The target is YwiB, a beta-barrel protein from Clostridia, with the sequence: MGKKAIINVKSSISGDEEDLIEVVTPGKFYKTEEGFKVEYDETKISGMEDTHTIMIIREKSFDLIRIGSTETTMEFKKNHESISLYKTPYGVMEICINTKKLEINMTDDGGTISTFYNLHIEGQQPLKTKLIVDIKAD

The starting binder is a nanobody of 118 residues: QVQLVESGGGLVQAGGSLRLSCAASGSTRSLLYMGWYRQAPGKQRDFLAVILVNGNTNYADSVKGRFTISRDNAKNTAYLQMNSLKVEDTAVYYCAAKSFLRSGYEYWGQGTQVTVSS

In silico complex, binder last:
């Protein structure tokens, strides 16, 4: 059913090269009716121990779902603004994702997702953020 | 990258007060929360207090009413005001912070010793 995969996730604030966070982890890769699904467990290194991450990948949209000690659904679609809750063990915050650029290049063997978005966390100024996901499936 | 430096620990008599500081530096704009933990000899690290970026706070029952967490966003510094200190509050106190960035890194300071004498 699912293939073994290596998932490389890079996150940064735009213009802050020294705050680049890169995580490489094993996971599972699935073909779905509308695209692809990736899933993996977060580790202590990622700071989200006891959290499972699911990525739902479509032709023109991408959802990042976390379940466990951190719970959220981040929806990415070009020229779209989404509002969701970000749940932590210590409380809940509203987040807003405003997707500026989204490129999805997937095959049955994996691929690449790249997005630039504005992140607005309740009580803070918006942040320009970049996320790159590389998936290599067996 | 975020670095955390604690200060303000020391020796205090029971019933006294201390104020701990945790200065954050580096890429602090993505922080979701800052918090305080402590570890007494031979025990596991215990949660004490946290302040979320939206200003909301949460406290462990054992310190509620005696400890107050606050944050100066301009200085990227979190404070723990500790009042009515007891001998059982003796521990190394650690600052922690969590980033929103994809990985959600949890950053830790080196710790500062608090010793409460009777």

Residues are numbered sequentially along each chain, not by an antibody scheme. All structures and outcomes here come from a predictive model rather than measurement, and real binding may differ.

The site is largely nonpolar and formed by strands, with loops and a helical stretch alongside. In the binder's CDR3, F100 lies against target M74, Y86, I95, L119 and I121, and L101 sits by target S11 and I21. CDR1 reaches target D19, Y86 and L127. CDR2 and nearby framework residues gather around target Y90, and CDR2 also meets the target loop carrying E122 and Q124. Each mutant is made from, and compared with, the best binder so far, called the working design.

The first mutation, V to S at position 53 in CDR2, is expected to enhance affinity. Valine simply rests against target Q124, whereas serine keeps that contact and adds a hydrogen bond to the backbone of target E122. Nearby, binder L31 and N54 gain hydrogen bonds to target Q124 and V92, respectively, although binder Y105 loses its backbone bond to target S46. A small hydroxyl side chain probably suits the exposed peptide groups of this target loop. S53 enters the working design.

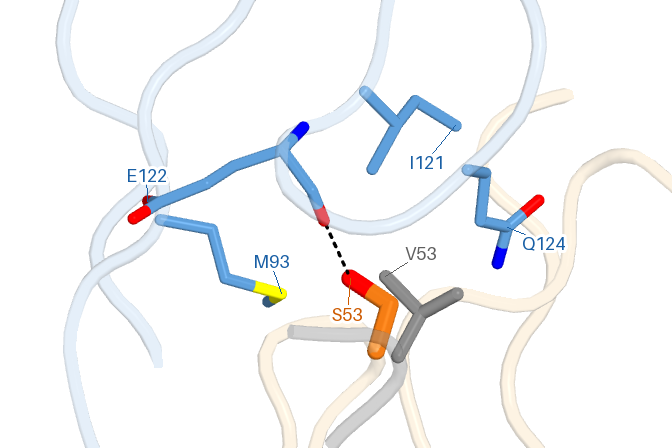
V to S at position 53, with the old side chain gray, the new one orange, and target M93, I121, E122 and Q124 blue. The close-ups each come from a single predicted structure, whose polar contacts are dashed; only those that persist from model to model count as bonds in the text.

Changing L to F at position 101 in CDR3 leaves predicted binding about the same. Both side chains touch target I13 and I21, and the ring trades target S11 for L119 and T129. Contacts lost elsewhere, including binder K98 with target T70, may offset this longer reach. The working design keeps leucine.

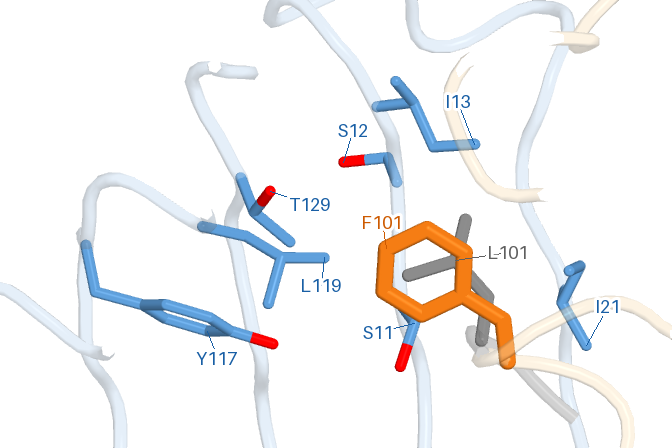
L to F at position 101, with target S11, I13, I21, L119 and T129.

A mutant with Y to E at position 33 in CDR1 is disfavored by the calculation. Tyrosine lies against target T88 and Y90, which glutamate only grazes. In this background, the lost aromatic packing apparently goes uncompensated, and the mutant is set aside.

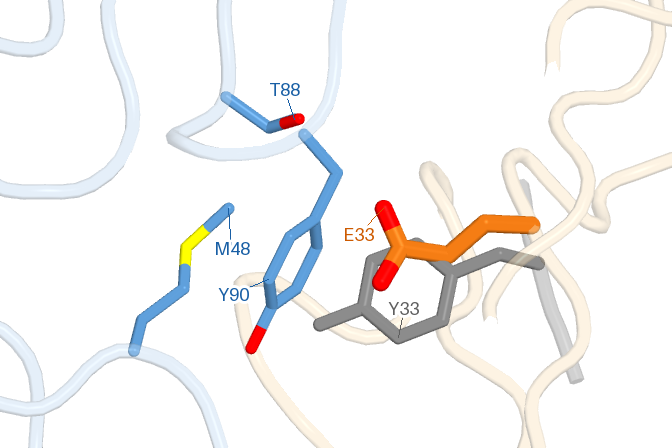
Y to E at position 33, with target M48, T88 and Y90.

Together, S to H at position 53 and G to Y at position 104 are predicted to diminish binding greatly. Before the change, binder S53 bonds to the target E122 backbone, and G104 in CDR3 brushes target E42, T43 and I45. Both replacements are bulkier, but the mutant cannot be placed reliably on the target, so its contacts offer no explanation. Neither mutation is kept.

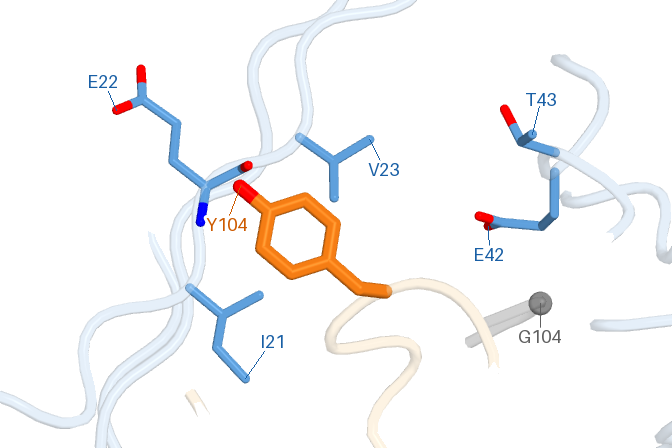
G to Y at position 104, overlaid on the earlier pose, with target I21, V23, E42 and T43.

Pairing L to T at position 32 in CDR1 with L to F at position 101 is predicted to boost binding. Threonine preserves the contacts of leucine with target Y86, M93 and I121 and adds a hydrogen bond to Y86. Binder F101 again reaches target L119 and T129, while binder S103 gains a hydrogen bond to target E42. Since F101 alone makes little difference, threonine appears to tip the balance, at least in its company. Its compact, partly polar side chain may suit a patch where a tyrosine borders nonpolar residues. Both mutations join the working design.

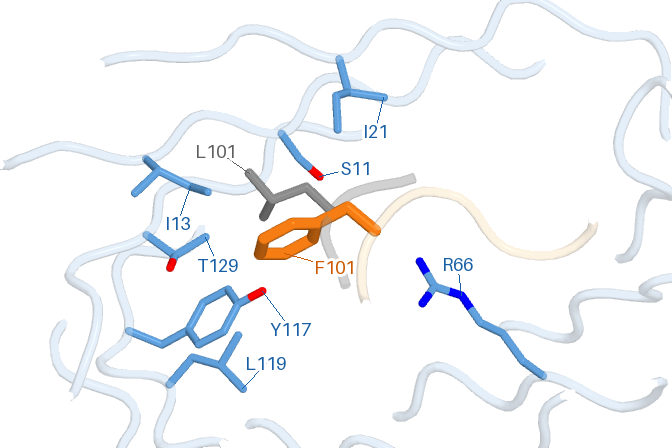
L to F at position 101, with target I13, I21, R66, L119 and T129.

The calculation strongly disfavors S to T at position 99 combined with S to P at position 103, both in CDR3. Position 99 goes from a faint touch on target Y86 to no consistent contact. Proline cannot supply the serine hydrogen bond to target E42 and lies instead against target I21, V23 and S46. The binder shifts, taking its F101 off target L119. Either mutation could be responsible, and both are dropped.

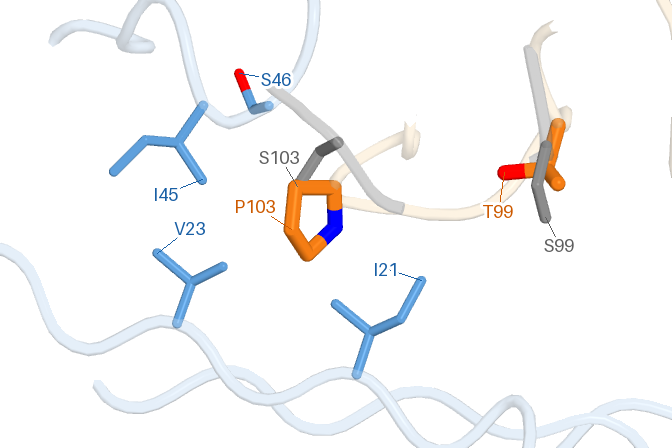
S to T at position 99 and S to P at position 103, with the old binder overlaid on the new pose beside target I21, V23, I45 and S46.

A triple mutant, L to I at position 31, N to T at position 56 and N to S at position 58, is expected to leave affinity essentially unchanged. Position 31 in CDR1 bonds to target Q124 through its backbone, which isoleucine also does. The two CDR2 replacements add only a little contact with target Y90. The working design stays as it is.

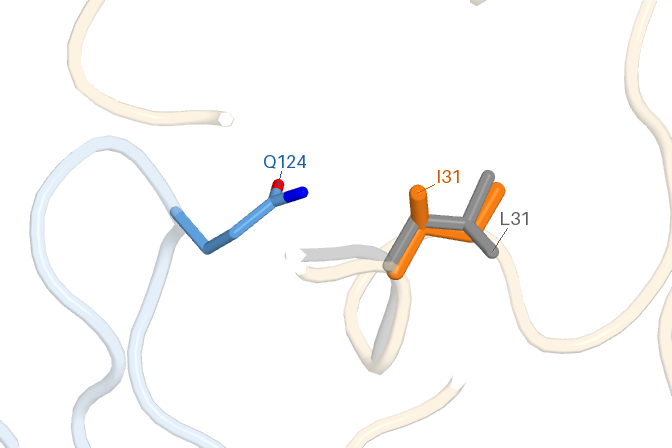
L to I at position 31, with target Q124.

L to A at position 31 is expected to reduce affinity. The backbone bond to target Q124 survives, so the direct contact does not explain the result. Elsewhere, binder T32 loses its hydrogen bond to target Y86, suggesting that a larger side chain at 31 may help shape CDR1. Leucine is retained.

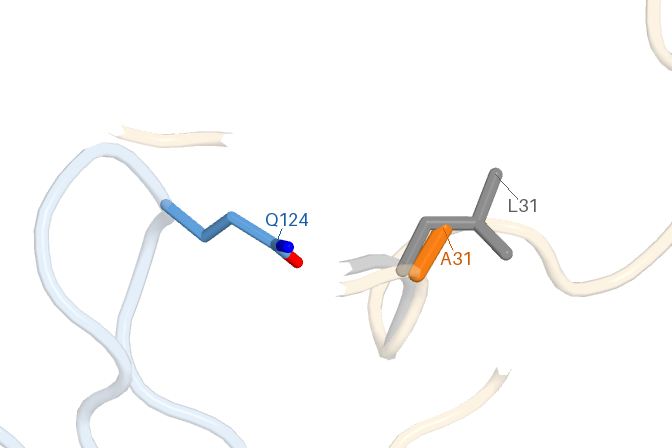
L to A at position 31, with target Q124.

On its own, L to I at position 31 is neither favored nor disfavored by the calculation. The bond to target Q124 again persists, although binder T32 slips away from target M93 and I121. Taken with the alanine mutant, this suggests that nonpolar bulk matters more here than the exact branching. The mutation is not adopted.

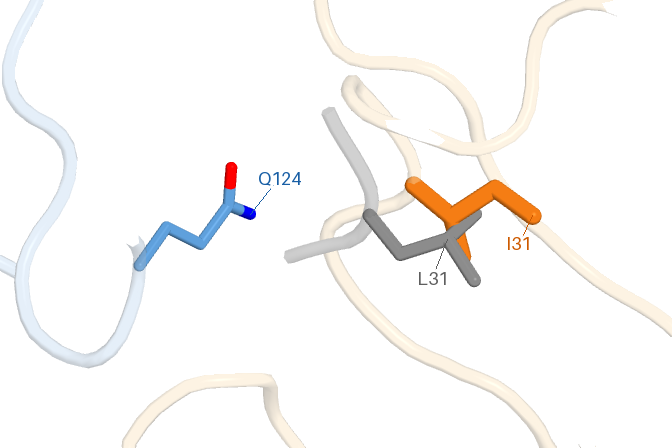
L to I at position 31, beside target Q124.

Combining S to D at position 27, S to G at position 53 and R to Y at position 102 is expected to reduce affinity sharply. In CDR1, aspartate replaces a hydrogen bond to target D19 with a nearby like charge. Glycine lacks the hydroxyl of serine, and the bond to the target E122 backbone disappears. In CDR3, arginine rests on target I21, whereas tyrosine makes only glancing contacts. Each change could contribute, and none is carried forward.

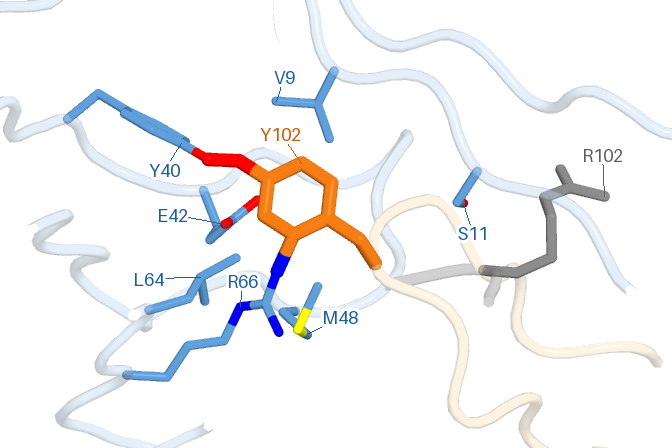
R to Y at position 102, with the old binder overlaid on the new pose beside target V9, S11, Y40, E42, M48 and R66.

With L to A at position 52 and K to Y at position 98, binding is predicted to diminish. In CDR2, leucine spans target Y90, G91 and M93, but alanine reaches only M93. In CDR3, the new tyrosine exchanges target T70 for M48 and Y90, with a hydrogen bond to Y90. These gains may not repay the lost leucine packing and the broken hydrogen bonds of binder N54 and S103. The working design is unchanged.

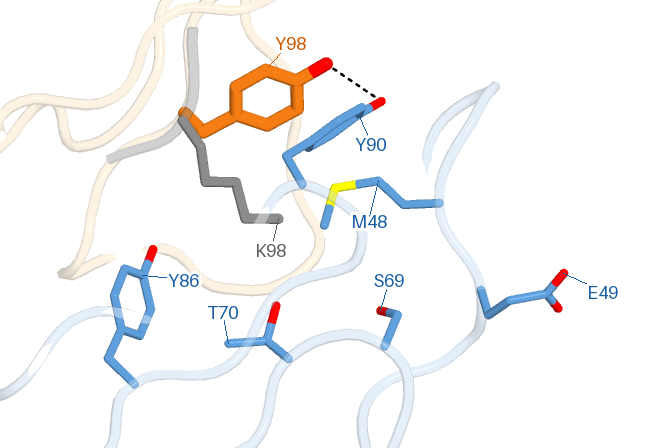
K to Y at position 98, with target M48, T70, Y86 and Y90.

The mutant carrying Y to L at position 33, F to Y at position 100 and F to E at position 101 is strongly disfavored by the calculation. Leucine keeps target Y90 but loses T88, and tyrosine packs much as binder F100 does. Glutamate bonds to target S11 but gives up target I21, L119 and T129, and the binder shifts. A charge on this nonpolar surface is a plausible cost, though its effect cannot be separated from the others. All three are discarded.

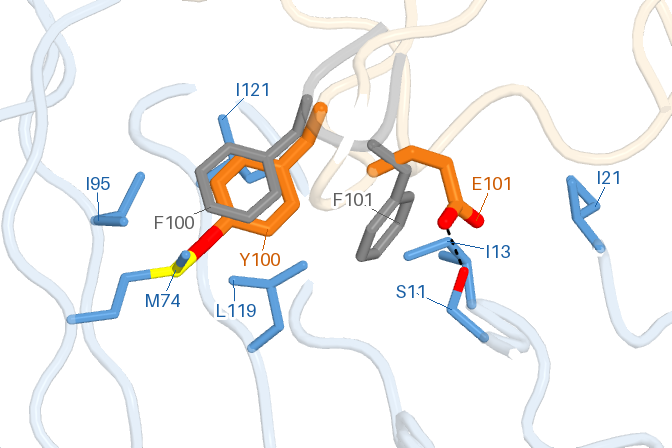
F to Y at position 100 and F to E at position 101, with target S11, I13, M74, I95, L119 and I121.

F to A at position 100 with S to N at position 103 is predicted to diminish binding severely. Where phenylalanine contacts target M74, Y86, I95, L119 and I121, alanine scarcely reaches I121. The binder moves, bringing its F101 onto target M74 and Y86, which suggests that this patch readily takes a ring. Asparagine also lacks the serine's bond to target E42 and lies by target I21, so the penalty may be shared. The mutant is set aside.

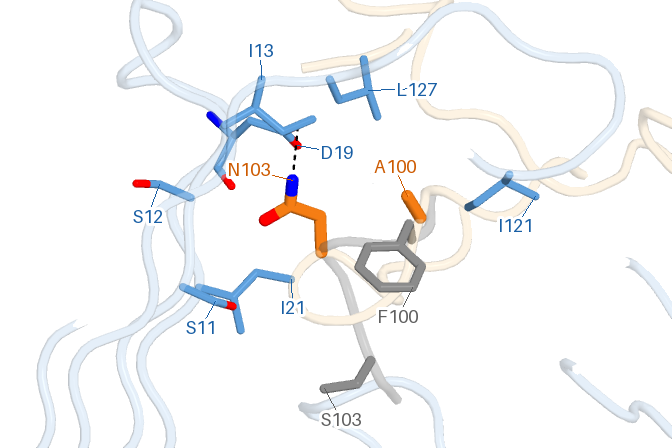
F to A at position 100 and S to N at position 103, with the old binder overlaid on the new pose beside target I13, I21, I121 and L127.

Introducing Y to E at position 33, S to P at position 103 and G to N at position 104 is expected to enhance affinity. Proline leaves the serine's partners, target E42, T51 and R66, for target M48 and T70. Where glycine hardly meets the target, asparagine touches target M48, hydrogen bonds to target D50 and pairs backbone to backbone with target G47. Glutamate retains contact with target Y90.

The gain comes despite lost hydrogen bonds from binder T32 to target Y86 and from binder Y37 to target Y90. Binder E33 and P103 have each appeared in a disfavored mutant, so context evidently matters. Proline may restrain CDR3 in a shape that asparagine can use, but no mutant isolates either effect. All three enter the working design.

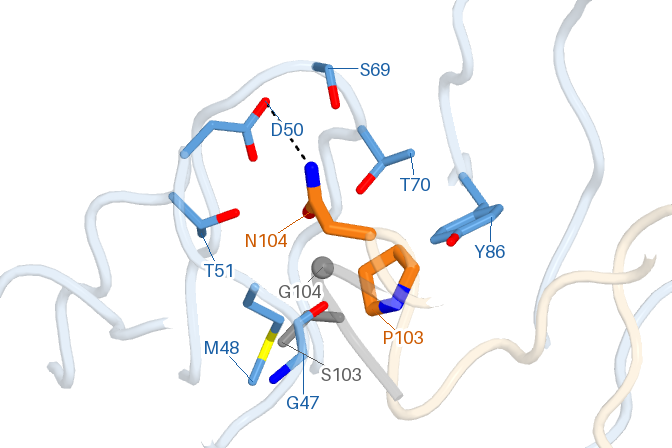
S to P at position 103 and G to N at position 104, with the old binder overlaid on the new pose beside target G47, M48, D50 and T70.

P to Y at position 103 with N to H at position 104 is heavily disfavored by the calculation. Both aromatic side chains merely skim the target, giving up close packing against target M48 and the bonds to target G47 and D50. Contacts made by binder T28 and R29 disappear too. The larger pair probably fits this target loop poorly, and P103 and N104 remain.

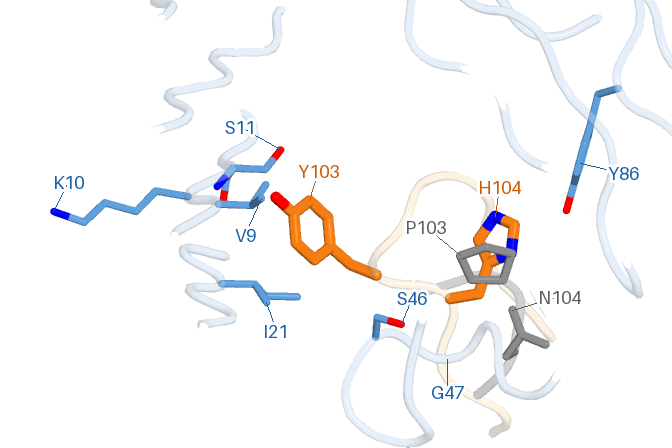
P to Y at position 103 and N to H at position 104, with the old binder overlaid on the new pose beside target V9, S11, I21, S46 and G47.

A mutant with S to K at position 53, F to L at position 101 and N to H at position 104 is expected to reduce affinity greatly. Lysine touches target I121 and Q124 but lacks the bond to target E122. Leucine keeps target L119 and gains I95 while losing I13, L127 and T129. Histidine touches target M48 without the hydrogen bonds of asparagine. The binder also shifts, so no single cause can be assigned, and the mutant is rejected.

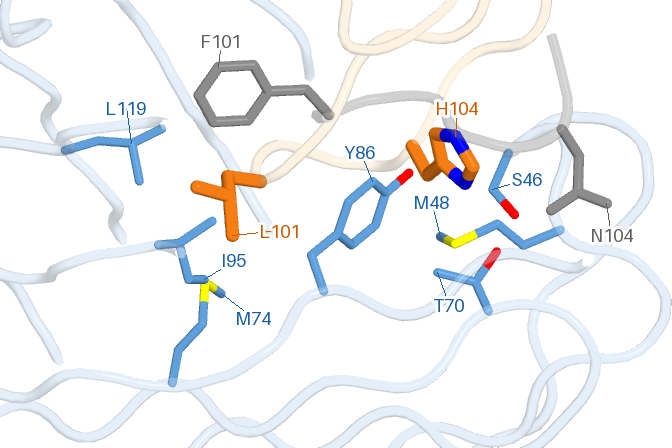
F to L at position 101 and N to H at position 104, with target M48, Y86, I95 and L119.

Making T to Y at position 32, E to I at position 33 and S to D at position 53 is predicted to diminish binding by a wide margin. Tyrosine exchanges target I121 for T88, and isoleucine stays against target Y90. Aspartate bonds to target Q124 instead of the E122 backbone, while binder T28 and R29 lose contacts with target Q124 and Q125. Bulk at 32 may displace CDR1, or an acid at 53 may suit the neighborhood of target E122 poorly. None of the three is kept.

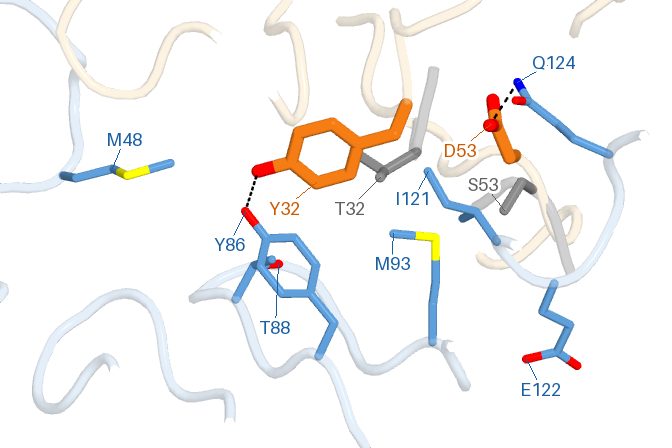
T to Y at position 32 and S to D at position 53, with target Y86, T88, M93, I121, E122 and Q124.

The best design overall carries T32, E33, S53, F101, P103 and N104. It is strongly favored by the calculation over the starting binder, and its interface is predicted with confidence. Its sequence is: QVQLVESGGGLVQAGGSLRLSCAASGSTRSLTEMGWYRQAPGKQRDFLAVILSNGNTNYADSVKGRFTISRDNAKNTAYLQMNSLKVEDTAVYYCAAKSFFRPNYEYWGQGTQVTVSS

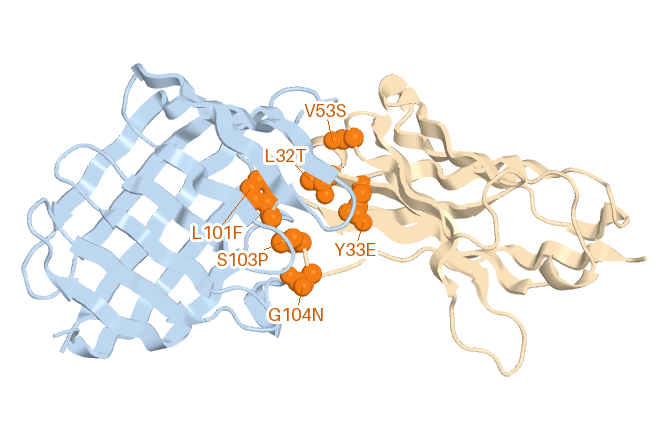
The final complex, with the target pale blue, the binder pale orange and the side chains that differ from the start as orange spheres.

For this target, the predictions favor a nonpolar center bordered by well-placed hydrogen bonds. Binder F100 covers target M74, Y86, I95, L119 and I121, and a large nonpolar residue at 101 extends the packing toward target I13; leucine and phenylalanine fare similarly in direct comparison. Binder F47, V50 and L52 surround target Y90. At the edges, the favored design has serine at 53 for the target E122 backbone, threonine at 32 beside target Y86, and proline and asparagine together at 103 and 104 against the target loop from G47 to D50. Position 31 accepts leucine or isoleucine but fares worse with alanine, and glutamate at 33 is favored only in the mutant that also brings P103 and N104.

The remaining cautions rest on combined mutations and are less certain. The predictions argue against shrinking binder positions 52 or 100, placing a charge at 101, setting an acid at 27 beside target D19, giving up serine at 53, or putting bulky aromatic side chains at 32, 103 and 104.